# Reading swaps in a nanobody against ribonuclease VapC

The starting design is a 118-residue nanobody, modelled against ribonuclease VapC from Chloroflexota.

Target sequence: MKSLLDTDTCVFWLRGSASVRNHLEAVDLESVAVSVVTLAELRYGADCSTCPEDNHQAIDNFVNGITILDTDSEVARSFGEIKARLRKEGKLIEDFDLLIAATAQVHNLCLVTNNVKHFNRIDDLRLENWVTK

Starting design: QVQLVESGGGLVQAGGSLRLSCAASGSISGVNNYGWYRQAPGKERELVAAISSRGGNTYYADSVKGRFTISRDNAKNTVYLQMNSLKPEDTAVYYCAAMGFLDEVPYWGQGTQVTVSS

Modelled complex:
């Protein structure tokens, strides 16, 4: 595995972004993962939408063949370390983003995000942006 | 590209009825739902009704429940809005929307005017 997709990158793909789809097609699906936290955010979004069934089906189709990474004890330890450091520096980001970043660090993955400004606050986190202007 | 063409708008007296049609053409890849939005002068565009692309599931704004019915004809790739018991407050430009993941609207029609006189 090489890449962890954040929630917004998944939304771009699900909405038909050509740049994100081209990047995903250029890599082996076995090299791509999503956090269970991202899946939870997508499921919440589907349940808030006007027609939840269609959105849940789109999520099911998307994650078919993609590895879903759980939040385990190692991720929890990394989360605590990252959050405490950012709090001391006055640079906190929201907890779900911290859990996603911690998942990327524990598994030694490049985090794919369009929100580079938020995630740049975390030292030693490799970032890519698959969204083109 | 998806193209959306609305028809059926017009002037009607309060209590009357209109049926709007939205013919969809082109590639509909990525469309999950169809919706009707409306925009009164000086107001934000608001969702009035939606129907899933798979059929069966519908949404209605509280202000139109019981009066409006959204439906679709898959063979004609057409979405309808039956508007009954019309009120002057229903006066607006009505837009057909093809809706993507999590209610994104990448495709809009040009709109059709509905005017309800008192």

Numbering runs sequentially along each chain, with no antibody scheme. Every structure here is computed, and the effect of each swap is inferred from the modelled interface, never measured.

The binder's CDR3 lies against a mostly helical patch. Its F101 sits among target V11, L14, L42, N55, A58 and I59, while its L102 meets target G45, A46 and N55. Binder D103 hydrogen-bonds to target T50, and binder E104 forms a salt bridge with target R15. CDR1, CDR2 and framework L47 add contacts along the target's stretch from T50 to N55.

Each design is compared with the parent sequence, meaning the best design so far.

## F101L and D103N

Is the F101L, D103N design predicted to be a weaker or stronger partner? Much weaker, it appears. The model cannot place it reliably. Leucine offers less surface than phenylalanine to the nonpolar patch around target V11 and L14, and asparagine removes the charge from the group bonded to target T50. Either could be responsible.

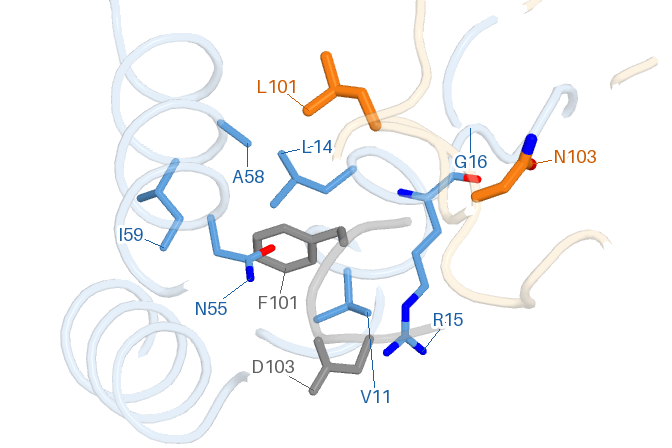
F101L and D103N are laid onto the parent's pose near target V11, L14 and R15, with old side chains gray, new ones orange and target residues blue. Only one of the repeated predictions is pictured each time, with dashes for its possible hydrogen bonds; the discussion ignores those that don't recur across predictions.

## N33S and F101L

Rank N33S with F101L against the parent sequence: which is expected to bind more strongly? The parent, by far. CDR1's N33 rests against target C51, and serine is shorter; the new pose is too uncertain to read. Sharing F101L with the previous design makes that swap a suspect, though it is never tried alone.

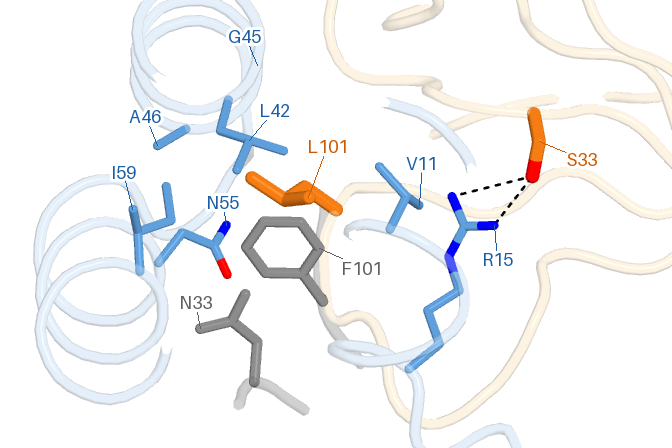
F101L, from the design with N33S, is shown with target V11, L42 and I59.

## S53H

Would you agree that S53H makes a better predicted binder? Disagree; it is about equal. CDR2's S53 only grazes target D54, and histidine finds no lasting contact, so little seems to be lost or gained. Serine stays.

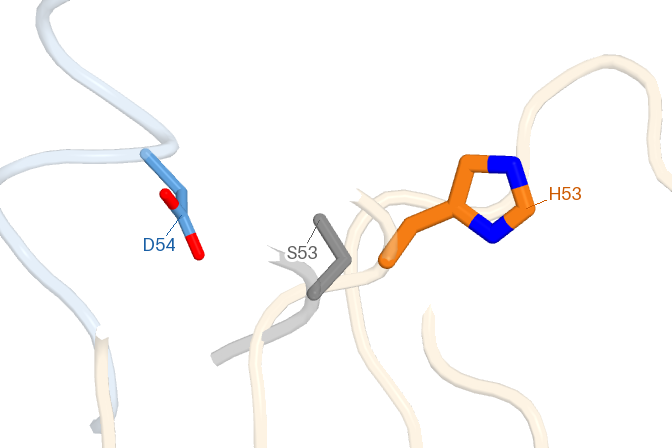
S53H is shown with target D54.

## S52R

Does S52R hurt or help predicted binding? It hurts. CDR2's S52 lightly brushes target C51 and D54. Arginine might seem a natural partner for that aspartate, but the model finds no dependable pose. The long side chain may lack room.

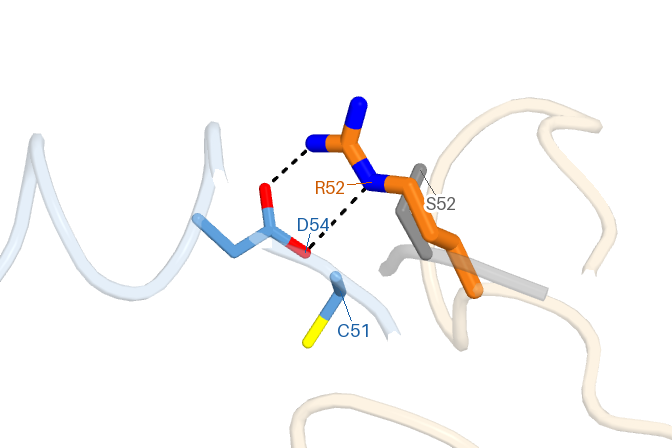
S52R is shown with target C51 and D54.

## N32L, N33A and L102Y

Would dropping the N32L, N33A, L102Y design mean missing a better binder? Yes; it is predicted to bind better, and it becomes the parent sequence.

In CDR1, L32 trades a hydrogen bond with target N55 for packing against target D54 and N55, while A33 only skims target C51. In CDR3, Y102 keeps leucine's contacts with target G45 and A46 and its backbone bond to target N55. It also reaches target V11 and L42, and adds hydrogen bonds to target R15 and the backbone of L42. Elsewhere, binder F101 gives up target L42, and binder S52 gains a hydrogen bond to target D54.

Tyrosine plausibly suits this spot because its ring covers nonpolar surface while its hydroxyl can bond to backbone. Still, the credit belongs to the three swaps together.

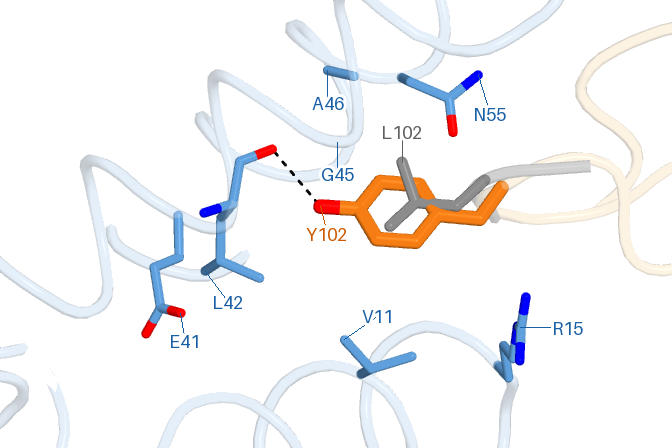
L102Y is shown with target V11, L42, G45, A46 and N55.

## G30L

Does the G30L design hold the modelled target more tightly? Seemingly yes, and the swap is carried forward. Glycine at this CDR1 position makes no lasting contact, whereas leucine lies against target G16. A target glycine leaves its backbone exposed, and covering it probably extends the interface.

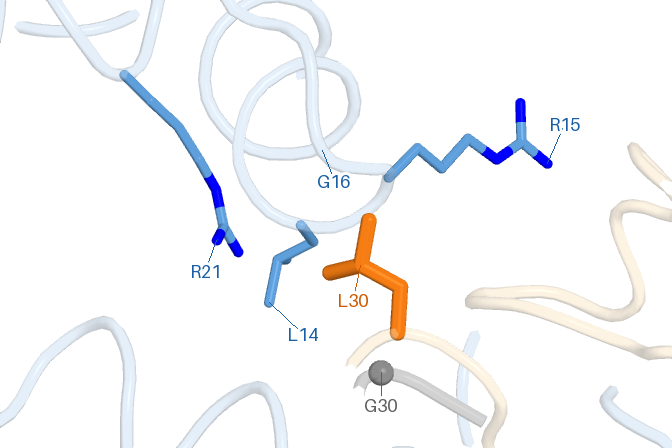
G30L is shown with target L14, R15, G16 and R21.

## L30K and F101N

Is the L30K, F101N design a weaker or stronger predicted partner? Far weaker, it appears, with no trustworthy pose. Lysine replaces the leucine on target G16 and brings positive charge toward target R15 and R21. Asparagine offers a small polar group where the ring meets target V11, L14 and I59. Both look unsuitable, but their effects cannot be separated.

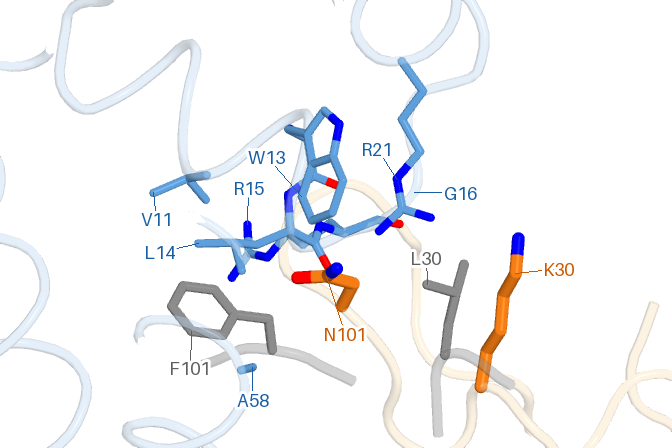
F101N and L30K are laid onto the parent's pose near target L14, R15, G16 and R21.

## F101I, D103Y and E104S

Which is expected to bind more strongly, the parent sequence or the F101I, D103Y, E104S design? The parent, by a wide margin. The variant's placement is uncertain. It exchanges a flat ring for a branched chain and removes both acids, the partners of target T50 and R15, so any of the three swaps could contribute.

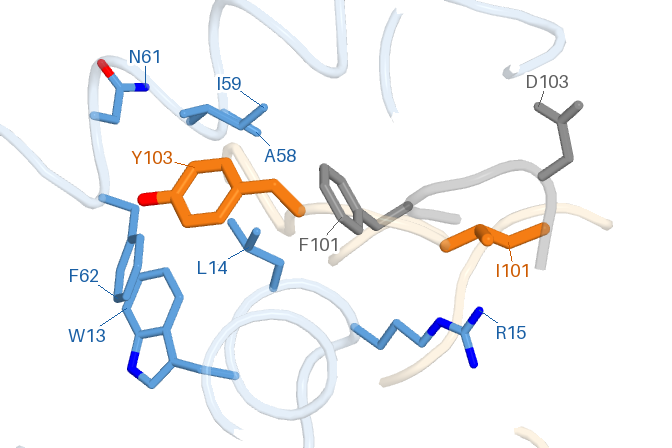
F101I and D103Y are shown with target L14, R15, A58 and I59.

## R54N and G55N

Would you agree that R54N with G55N makes a better predicted binder? Agree, and both swaps join the parent sequence. In CDR2, R54 hardly reaches target D54, and G55 has no stable contact. Now binder N54 hydrogen-bonds to target D54, and binder N55 to target E53. Short amides seem well placed to donate bonds to these acids, although neither swap is tried alone.

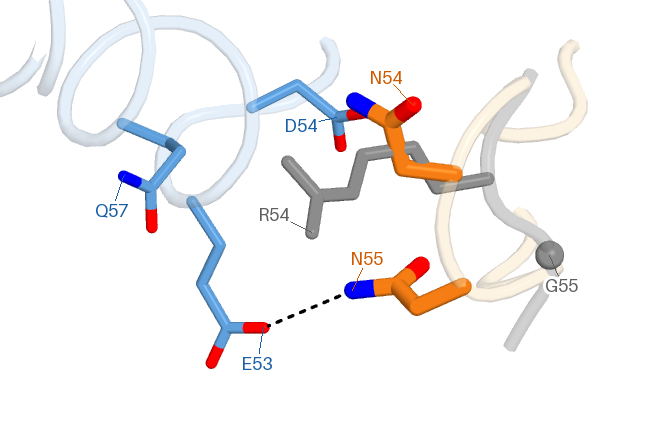
R54N and G55N are shown with target E53, D54 and Q57.

## E104D

Does E104D hurt or help predicted binding? Neither. Aspartate, one carbon shorter, still lies against target R15 but loses the salt bridge. That bridge therefore looks dispensable, at least with an acid still nearby. E104 is retained.

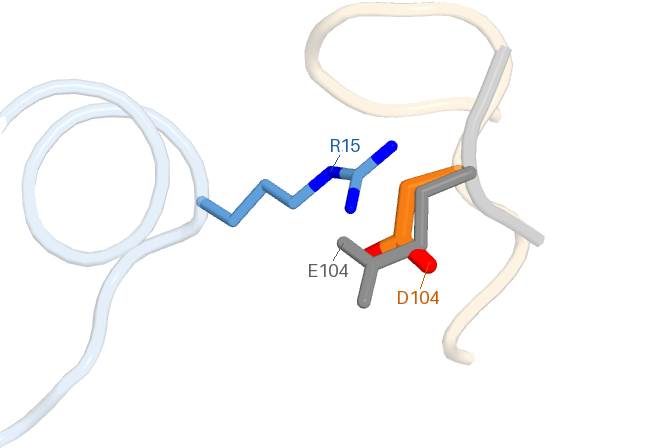
E104D is shown with target R15.

## F101T and E104W

Would skipping F101T with E104W mean missing a better binder? No; predicted binding declines sharply, and no convincing pose emerges. Threonine is probably too small to cover the patch that phenylalanine occupies. Tryptophan also replaces the acid beside target R15 with a bulky neutral ring, so the cause is unresolved.

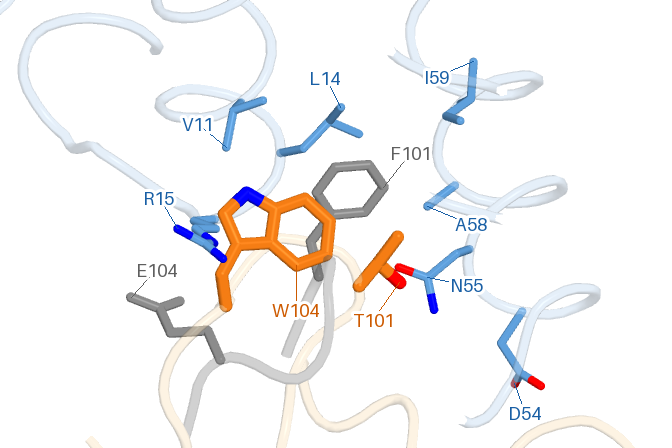
E104W and F101T are laid onto the parent's pose near target V11, L14, R15 and I59.

## F101W

Does the F101W design hold the target more tightly? Seemingly not; its predicted grip loosens greatly. Tryptophan keeps most of phenylalanine's contacts, loses target A58, reaches target L42 and G45, and bonds to the backbone of target N55.

Its neighbor, binder Y102, picks up target C48 but loses target V11 and L42, including the hydrogen bond to L42's backbone. The larger ring appears to crowd tyrosine out of shared space. A residue can gain contacts while the interface as a whole suffers.

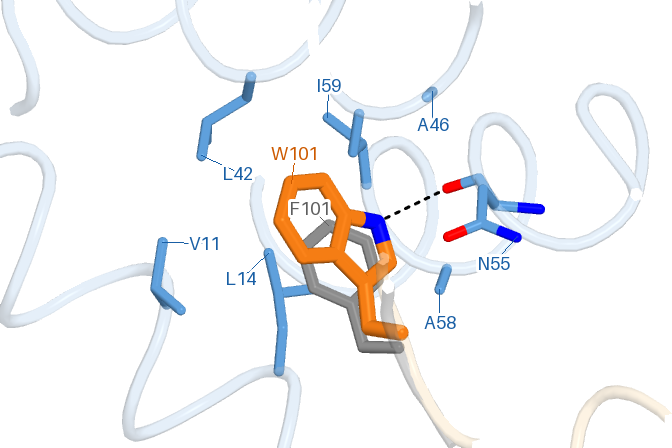
F101W is shown with target V11, L14, L42, N55 and I59.

## S52K, F101D and D103S

Is the S52K, F101D, D103S design predicted to be a weaker or stronger partner? Much weaker, it appears, and the model cannot settle its position. The swaps replace the serine bonded to target D54, the ring on the nonpolar patch and the acid bonded to target T50. Burying aspartate's charge at binder position 101 is probably costly, but that effect is not isolated.

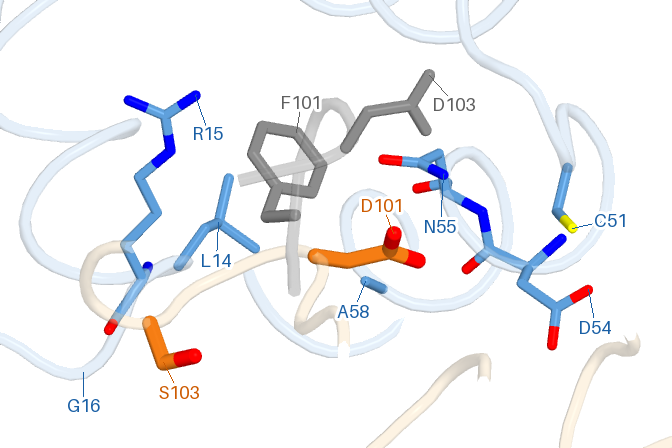
F101D and D103S are laid onto the parent's pose near target L14, R15, C51 and N55.

## L30Y, L32S and D103H

Rank L30Y, L32S and D103H together against the parent sequence: which is expected to bind more strongly? The parent, by a long way. Binder F101 is intact, yet the pose is unreliable. The swaps enlarge the side chain on target G16, shrink the one on target D54 and N55, and replace the acid at target T50. These outer contacts probably matter too, though their shares are unknown.

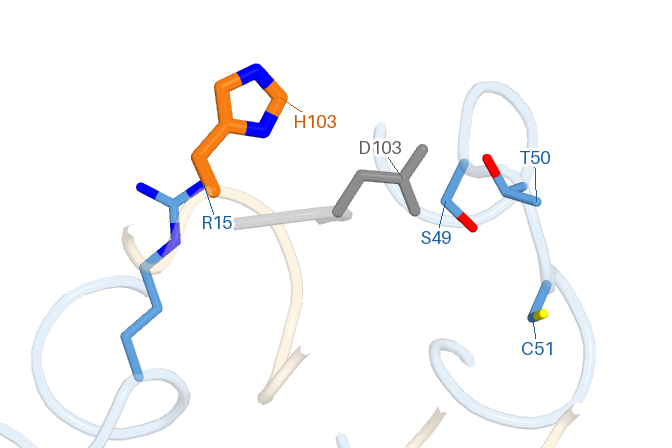
D103H is laid onto the parent's pose near target S49, T50 and C51.

## Y102P

Would you agree that Y102P makes a better predicted binder? Disagree; it comes out far worse, without a credible pose. Proline cannot match tyrosine's reach toward target V11 and L42. It also lacks a backbone NH and restricts the loop's shape, which may disturb the backbone bond to target N55.

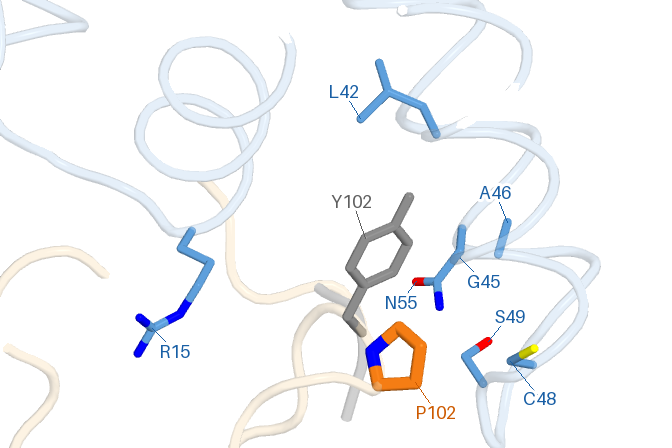
Y102P is shown with target L42, G45, A46 and N55.

## L30G and L32N

Does restoring the starting residues with L30G and L32N hurt or help predicted binding? It hurts. Binder G30 loses target G16, and binder N32 touches target D54 but not N55. Binder F101 gains packing on target R15, apparently too little to compensate. This agrees with the earlier G30L result, without establishing what L32 contributes alone.

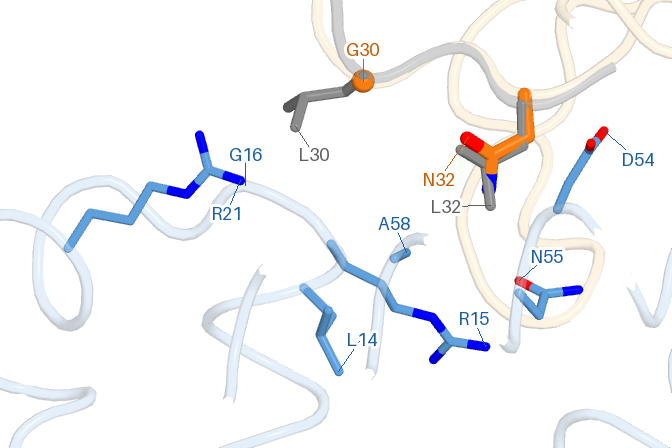
L32N and L30G are shown with target G16, D54 and N55.

## S53N, F101Y and Y102K

Would leaving out S53N, F101Y and Y102K mean missing a better binder? No; predicted binding falls steeply, and the pose is in doubt. Binder S53 scarcely meets target D54 and tolerated histidine, so suspicion falls on CDR3. There, one swap adds a hydroxyl to a ring in nonpolar surroundings, and the other replaces a packed ring with a flexible, charged chain.

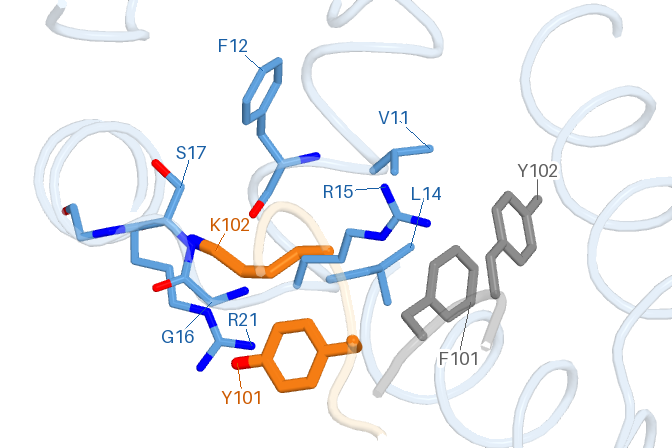
Y102K and F101Y are laid onto the parent's pose near target V11, L14 and R15.

## What this target wants

The best design carries G30L, N32L, N33A, R54N, G55N and L102Y. It is predicted to bind far better than the start, with a confidently modelled interface.

Final design: QVQLVESGGGLVQAGGSLRLSCAASGSISLVLAYGWYRQAPGKERELVAAISSNNGNTYYADSVKGRFTISRDNAKNTVYLQMNSLKPEDTAVYYCAAMGFYDEVPYWGQGTQVTVSS

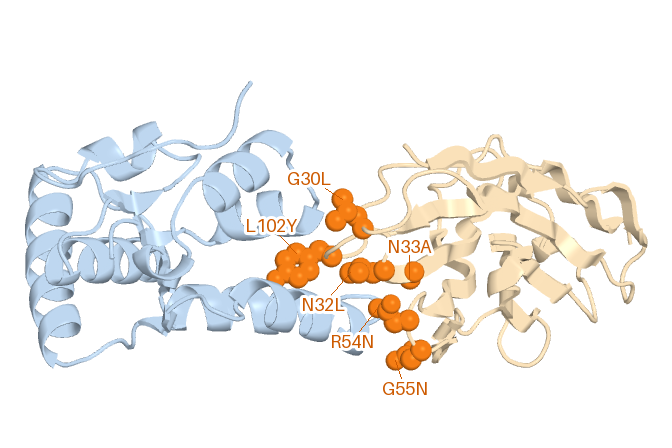
The final complex shows the target in pale blue and the binder in pale orange, with side chains that differ from the start as orange spheres.

The predictions favor two neighboring rings in CDR3: binder F101 on target V11, L14, A58 and I59, and binder Y102 reaching target L42, G45 and A46. Every design that replaces F101 fares far worse, although only tryptophan is tried alone.

Around that core, they favor leucine at binder position 30 to cover target G16, with L32 alongside on target D54 and N55. In CDR2, short hydrogen-bond donors (binder S52, N54, N55 and N57) suit target E53 and D54. Binder D103 is best kept on target T50, which binder L47 and Y59 also contact, though its replacements all come with other swaps. Binder position 53 accepts serine or histidine, and 104 accepts either acid.

The predictions argue against extra bulk or lost aromatic packing at binder position 101, proline at 102, and long basic side chains at 52, even with a target acid close by.